# Nanobody mutations against a cobalamin-pathway adenosyltransferase

A tryptophan on the target lay against the nanobody's framework and all three of its CDR loops, next to a helix bearing both hydrophobic and charged side chains. The target was cob(I)yrinic acid a,c-diamide adenosyltransferase from Actinomycetes. All structures and binding outcomes here were predicted, and none was checked by experiment.

Target sequence: MTTGRRRRQPTDGIVMLFVGDGWGKSAASFGYAMRSAGRGWATLVVQFLKGEPWNAAEAASARRLGVEWAVFTPATSWGAAQPQALGAMAWERSRVAIESGEYGLVILDELTHAVHAGWVDEREVVETLERRAASTSVIVTGRTASGPLVSAADTVTRFSAEKHREKRGILQ

Starting nanobody: QVQLQESGGGLVQAGGSLRLSCAASGNISDFIFLGWYRQAPGKEREFVAAISYRGITLYADSVKGRFTISRDNAKNTVYLQMNSLKPEDTAVYYCASYGAEYWGQGTQVTVSS

Predicted structure:
């Protein structure tokens, strides 16, 4: 029973997957959040790892741009040390956002880690992406992604480490 | 917007039980995550328990095993069953949404020794 799913249009949202062990996946995602906010689109970032994957500078910029930011970590007021429950709650927030039609862009930072850790059911992720609101774009990031998740994405970009020995300047 | 109304507070002897309720109204996406905080006199407000729409729960270590959070989605109501109450559980209990954006007015729980 797949007859109710409409054909993708050029103006439809897109599912993008950023993977690999190279640095820059989160920075690239933020670049699209900037574009989305600049277009006047409601924009949500959900973080699936412990706190501070977005540093203070990026968090401050997101706040100035009106980008919504959902972090489920021990450092929040919900801060019990229960990573499986926190990951599942982050996913619950994500699913509602992706299906709602209220957002132009939803970024799921390190979602593939939560899937690998068993905190989030991959089948549900794929199903949610398939029934995504037509105008909503989704970016998923992480080190690796399964065949089903890759198949659900419209684009996959791999970030490879060529030379990664210095953490200074803009990288700090 | 979310409106939160607590009820069920009161005076109880140590070892006793009490059940708090929190009725939520507003857009359903605004109450996907609901929970309880408490504030004792002279202390900072602290997290107690939370529950998602799907029933995923979190508990502070100090109440784990004694308190149970639940929700009835048909009634948009969240419950906190508090068993084995101790004098240190005495506080004003607040229902709150994720990120503490919306708060109820609070309900007093007093546990006498």

Numbering ran sequentially along each chain, with no antibody scheme. Each trial mutated the reference, the best design up to that point, and was compared with it.

## Trial 1

The binder mutations were F to I at position 33 (CDR1), and I to L at position 56 and L to Y at position 58 (both CDR2). F33 had touched target F72, W78, M89 and R93. I56 had rested on target A85, A88 and M89, and L58 on W78, Q82 and M89.

All told, the variant was predicted to bind far more weakly. It had no reliable placement, so blame could not be divided among these neighbours of target M89.

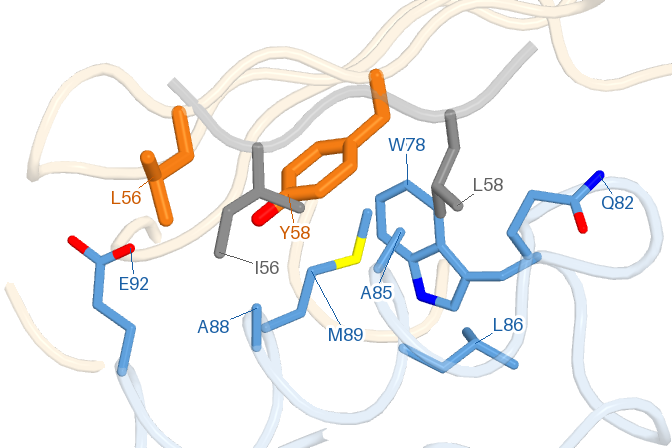
L to Y at position 58 and I to L at position 56 near target W78, A85 and M89, with old side chains gray, new ones orange and target residues blue. Here and below, any dashes link polar atoms that lie close in one sampled model; the description keeps to bonds found in a majority of the models.

## Trial 2

This trial combined F to Y at position 33, R to H at position 54 (CDR2) and G to K at position 99 (CDR3). F33 had lain against target F72 and M89, while G99 had no lasting contact. R54 had formed a salt bridge with target E124, touched E92 and the like-charged R95, and hydrogen-bonded to E92 through backbone.

The variant showed much poorer predicted binding, with no dependable pose. Histidine is shorter than arginine and mostly neutral, so losing the salt bridge was one possible cause.

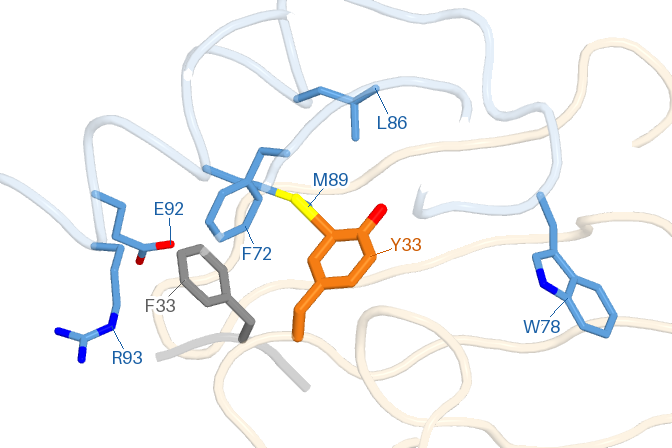
F to Y at position 33, near target F72, M89 and R93.

## Trial 3

The only mutation was A to L at position 50 in CDR2, where alanine had touched target W78.

Compared with the reference, it was predicted to enhance affinity, and it was carried forward. L50 contacted target M89 instead, and binder F33 and Y98 also ceased to touch W78. The longer hydrophobic side chain probably filled space beside the methionine that alanine could not reach.

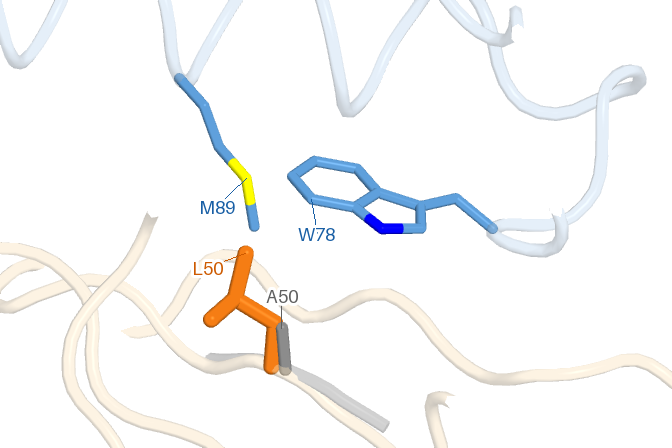
A to L at position 50, with target W78 and M89.

## Trial 4

The mutations were F to Y at position 33, S to R at position 52 and I to R at position 56. F33 had touched target F72, M89 and R93, S52 had hydrogen-bonded to E92, and I56 had covered A85, A88 and M89.

The set hurt predicted binding badly, leaving no trustworthy complex. Long, charged arginines may have fitted poorly against this partly hydrophobic helix face.

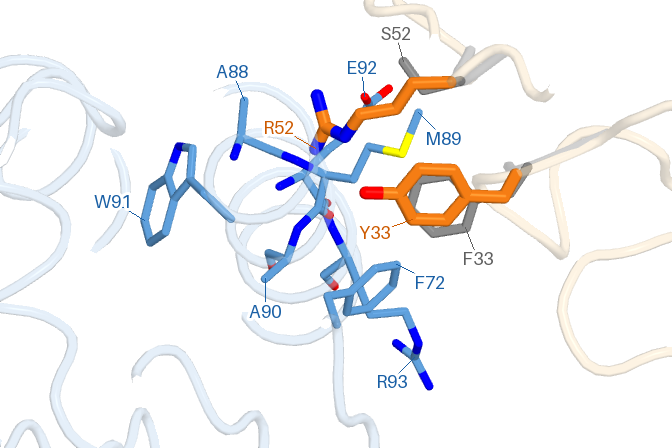
F to Y at position 33 and S to R at position 52, laid onto the earlier design's pose near target F72, M89 and E92.

## Trial 5

CDR2 received Y to Q at position 53, R to G at position 54 and T to S at position 57. Y53 and R54 had made backbone hydrogen bonds with target E92, R54 had paired with E124, and T57 had grazed Q82, A85 and M89.

The computed verdict was strongly destabilizing for binding. G54 kept its backbone bond but lost the salt bridge and side-chain packing. Q53 only brushed E92, S57 stayed marginal, and binder I32 lost its E92 contact. A loosened grip around E92 was the likely explanation.

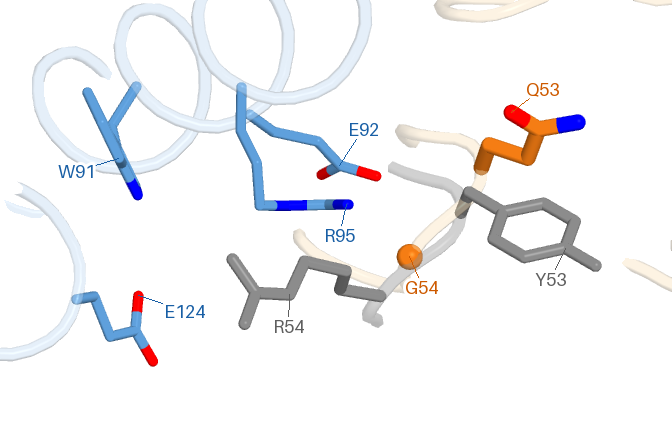
R to G at position 54 and Y to Q at position 53, near target E92, R95 and E124.

## Trial 6

CDR1 received S to W at position 29, I to K at position 32 and F to L at position 33. S29 had no consistent contact, I32 had touched target E92 and V96, and F33 had met F72, M89 and R93.

Overall, the variant was modelled as binding far more weakly and could not be placed reliably. A lysine close to target R93 might have been repelled, though this was not tested alone.

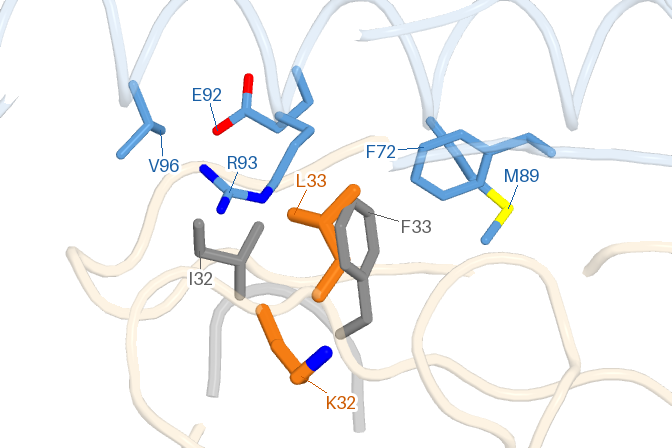
F to L at position 33 and I to K at position 32, near target M89, R93 and V96.

## Trial 7

The mutations were L to Y at position 58, Y to F at position 59 and Y to E at position 98. L58 had touched target W78, Q82, A85 and M89, and Y59 had a backbone hydrogen bond with Q82. Y98, in CDR3, had leaned on target F72 and hydrogen-bonded to the V71 backbone.

Predicted binding was much poorer, and the pose uncertain. Crowding at position 58 or losing the ring at position 98 could each have contributed.

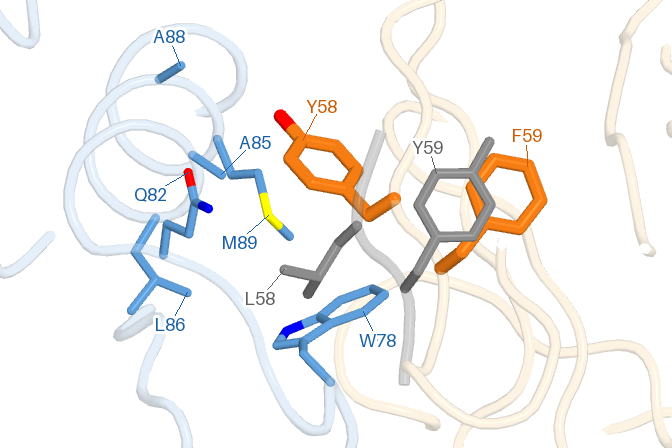
L to Y at position 58 and Y to F at position 59, near target W78, Q82 and M89.

## Trial 8

This trial made L to Q at position 50, R to H at position 54 and T to L at position 57. L50 had touched target M89, R54 had engaged E92, R95 and E124, and T57 had skimmed Q82, A85 and M89.

Relative to the reference, the set was predicted to reduce affinity sharply. No credible pose emerged. A polar amide beside M89 and loss of the E124 pairing were both plausible causes.

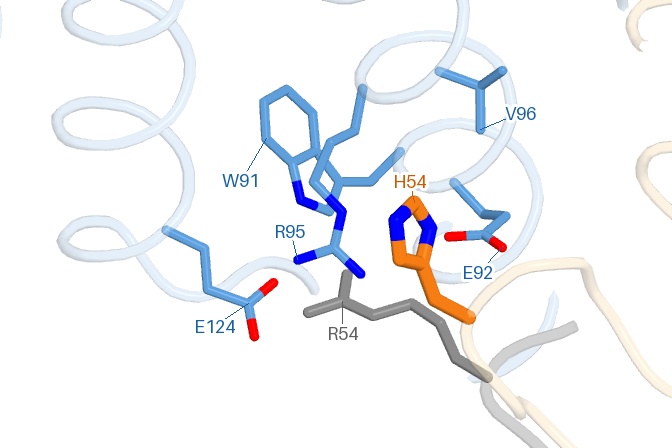
R to H at position 54, near target E92, R95 and E124.

## Trial 9

S to W at position 29 was paired with L to F at position 50. S29 had no regular partner, whereas L50 had rested against target M89.

The pair greatly hurt modelled binding, and the nanobody's placement became uncertain. Either ring might have been too bulky.

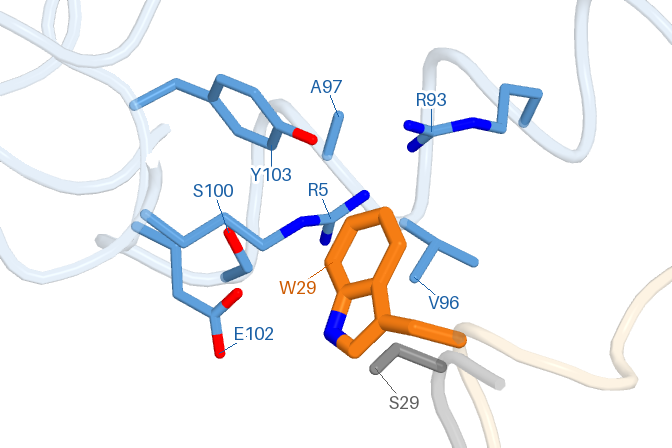
S to W at position 29, near target V96, S100 and E102.

## Trial 10

The single mutation was L to T at position 58. The leucine had contacted target W78, Q82, A85 and M89.

It was computed to be strongly destabilizing for binding, with no settled pose. Threonine, smaller and more polar, probably covered this largely hydrophobic patch poorly.

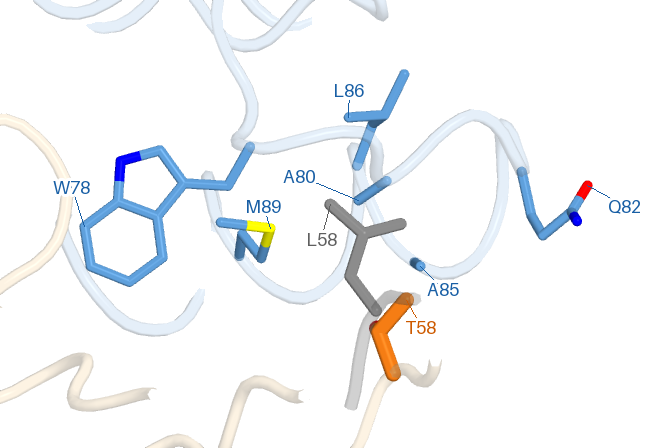
L to T at position 58, near target W78, A85 and M89.

## Trial 11

L to W at position 50 replaced the leucine beside target M89.

The variant was expected to bind far more weakly and gave no reliable complex. The space by target W78 and M89 seemed to accept leucine but not a large, rigid indole.

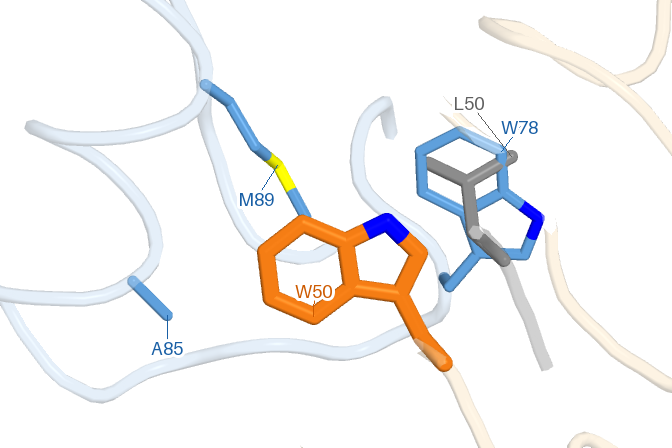
L to W at position 50, with target W78, A85 and M89.

## Trial 12

The mutations were Y to R at position 53, I to F at position 56 and Y to L at position 98. Y53 had a backbone bond with target E92, I56 had touched A85, A88 and M89, and Y98 had engaged V71 and F72.

The variant showed much poorer computed binding, without a dependable pose. Added bulk against the helix or removal of the Y98 ring and hydroxyl might have been responsible.

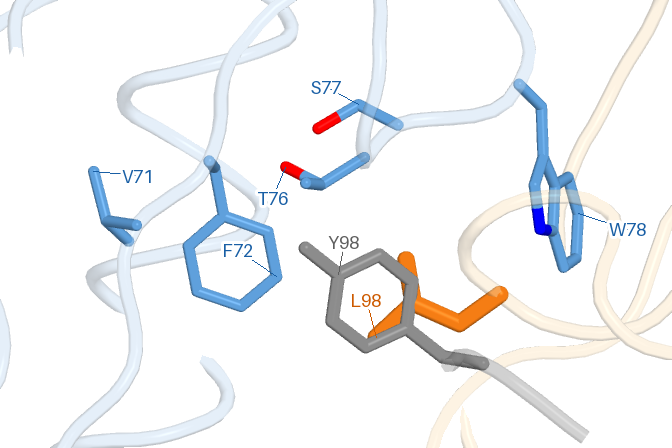
Y to L at position 98, near target V71, F72 and W78.

## Trial 13

This trial made S to L at position 29, D to R at position 30 and G to Q at position 99. None of the old residues had steadily touched the target.

Against the reference, the set was predicted to enhance affinity, and all three were kept. L29 reached target V96, S100 and E102, Q99 lightly brushed W69, A70 and V71, and R30 had no stable partner. The interface had apparently widened, although no mutation could be credited individually.

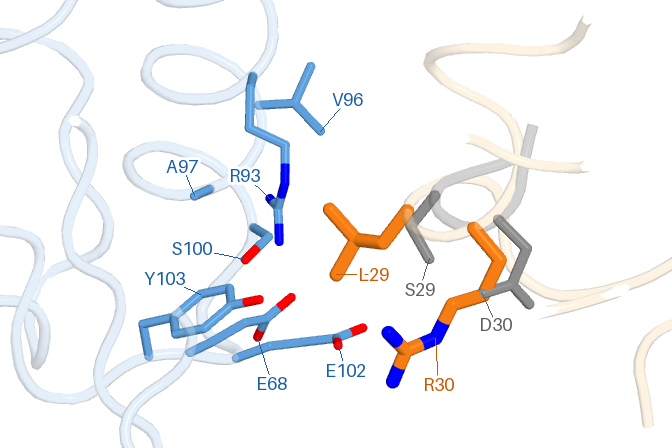
S to L at position 29 and D to R at position 30, near target E68, V96, S100 and E102.

## Trial 14

The mutations were F to V at position 33, L to M at position 50 and L to I at position 58. In the current reference, F33 had touched target F72, M89 and R93, L50 had touched M89, and L58 had touched W78 and Q82.

Together they helped predicted binding, and the variant became the reference. V33 retained only M89, M50 spanned W78 and M89, and I58 met W78, Q82, A85, L86 and M89. Binder S52 also gained contact with M89, and R30 formed a salt bridge with target E68. The combination probably let the nanobody seat more closely.

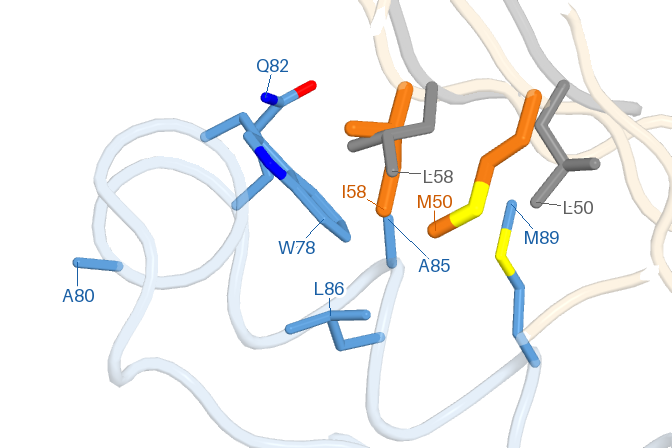
L to I at position 58 and L to M at position 50, near target W78, L86 and M89.

## Trial 15

Y to L at position 53 accompanied I to V at position 56. Y53 had a backbone bond with target E92, and I56 had covered A85, A88 and M89.

The computed verdict was stabilizing for binding, and both were carried forward. The smaller L53 and V56 kept the same partners, so the contacts did not explain the gain.

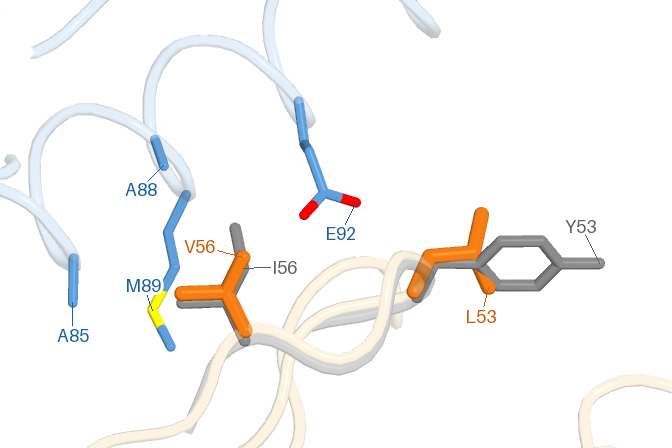
I to V at position 56 and Y to L at position 53, with target A85, A88, M89 and E92.

## Trial 16

T to H at position 57 replaced a residue that had only grazed target Q82, A85 and M89.

The variant was predicted to bind about as well as the reference, which was retained. H57 made the same faint contacts, suggesting a peripheral position.

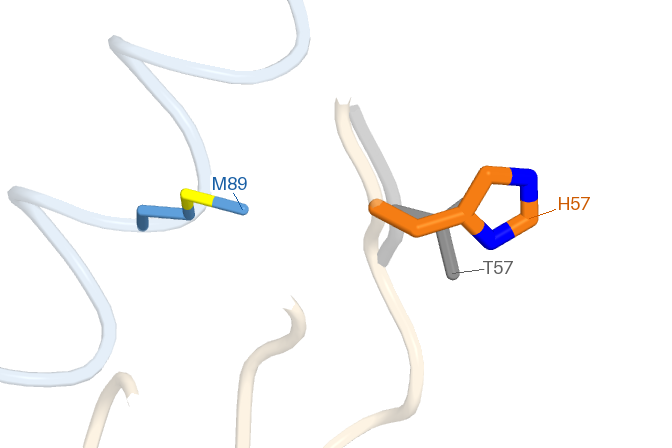
T to H at position 57, beside target M89.

## The best design

The trial 15 variant was best overall, with a confidently modelled interface and far better predicted binding than the start. It carried L29, R30, V33, M50, L53, V56, I58 and Q99.

Final nanobody: QVQLQESGGGLVQAGGSLRLSCAASGNILRFIVLGWYRQAPGKEREFVAMISLRGVTIYADSVKGRFTISRDNAKNTVYLQMNSLKPEDTAVYYCASYQAEYWGQGTQVTVSS

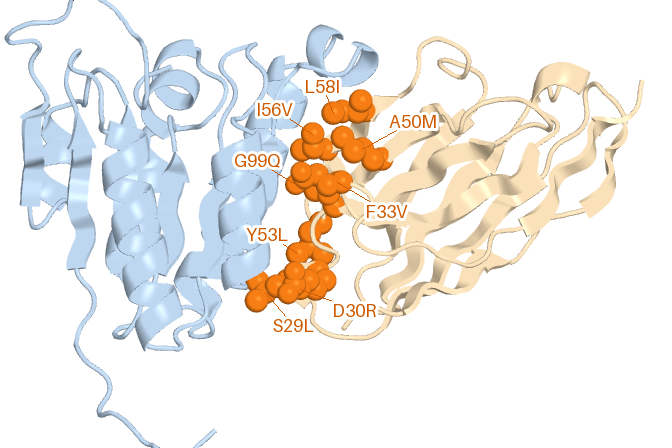
The final complex, with the target pale blue, the binder pale orange and side chains that differ from the start as orange spheres.

## What the target wanted

The predictions favored aliphatic side chains around target W78 and M89: leucine or methionine at binder position 50, leucine or isoleucine at 58, and valine or isoleucine at 56. Valine at 33 served in combination with M50 and I58. Binder F47 and Y98 supplied aromatic contacts to W78.

Polar contacts bordered this core. Binder S52 and the backbone at 53 and 54 held target E92, R54 paired with E124, and R30 with E68. Binder Y98 and Q99 hydrogen-bonded to the target's V71 backbone, while L29 and I32 covered V96.

The clearest things to avoid were tryptophan at position 50 and threonine at 58, each harmful alone in the predictions. Aromatics at 29, 56 or 58 and replacements of R54 or Y98 also fared badly, but only alongside other mutations, so those warnings were less certain.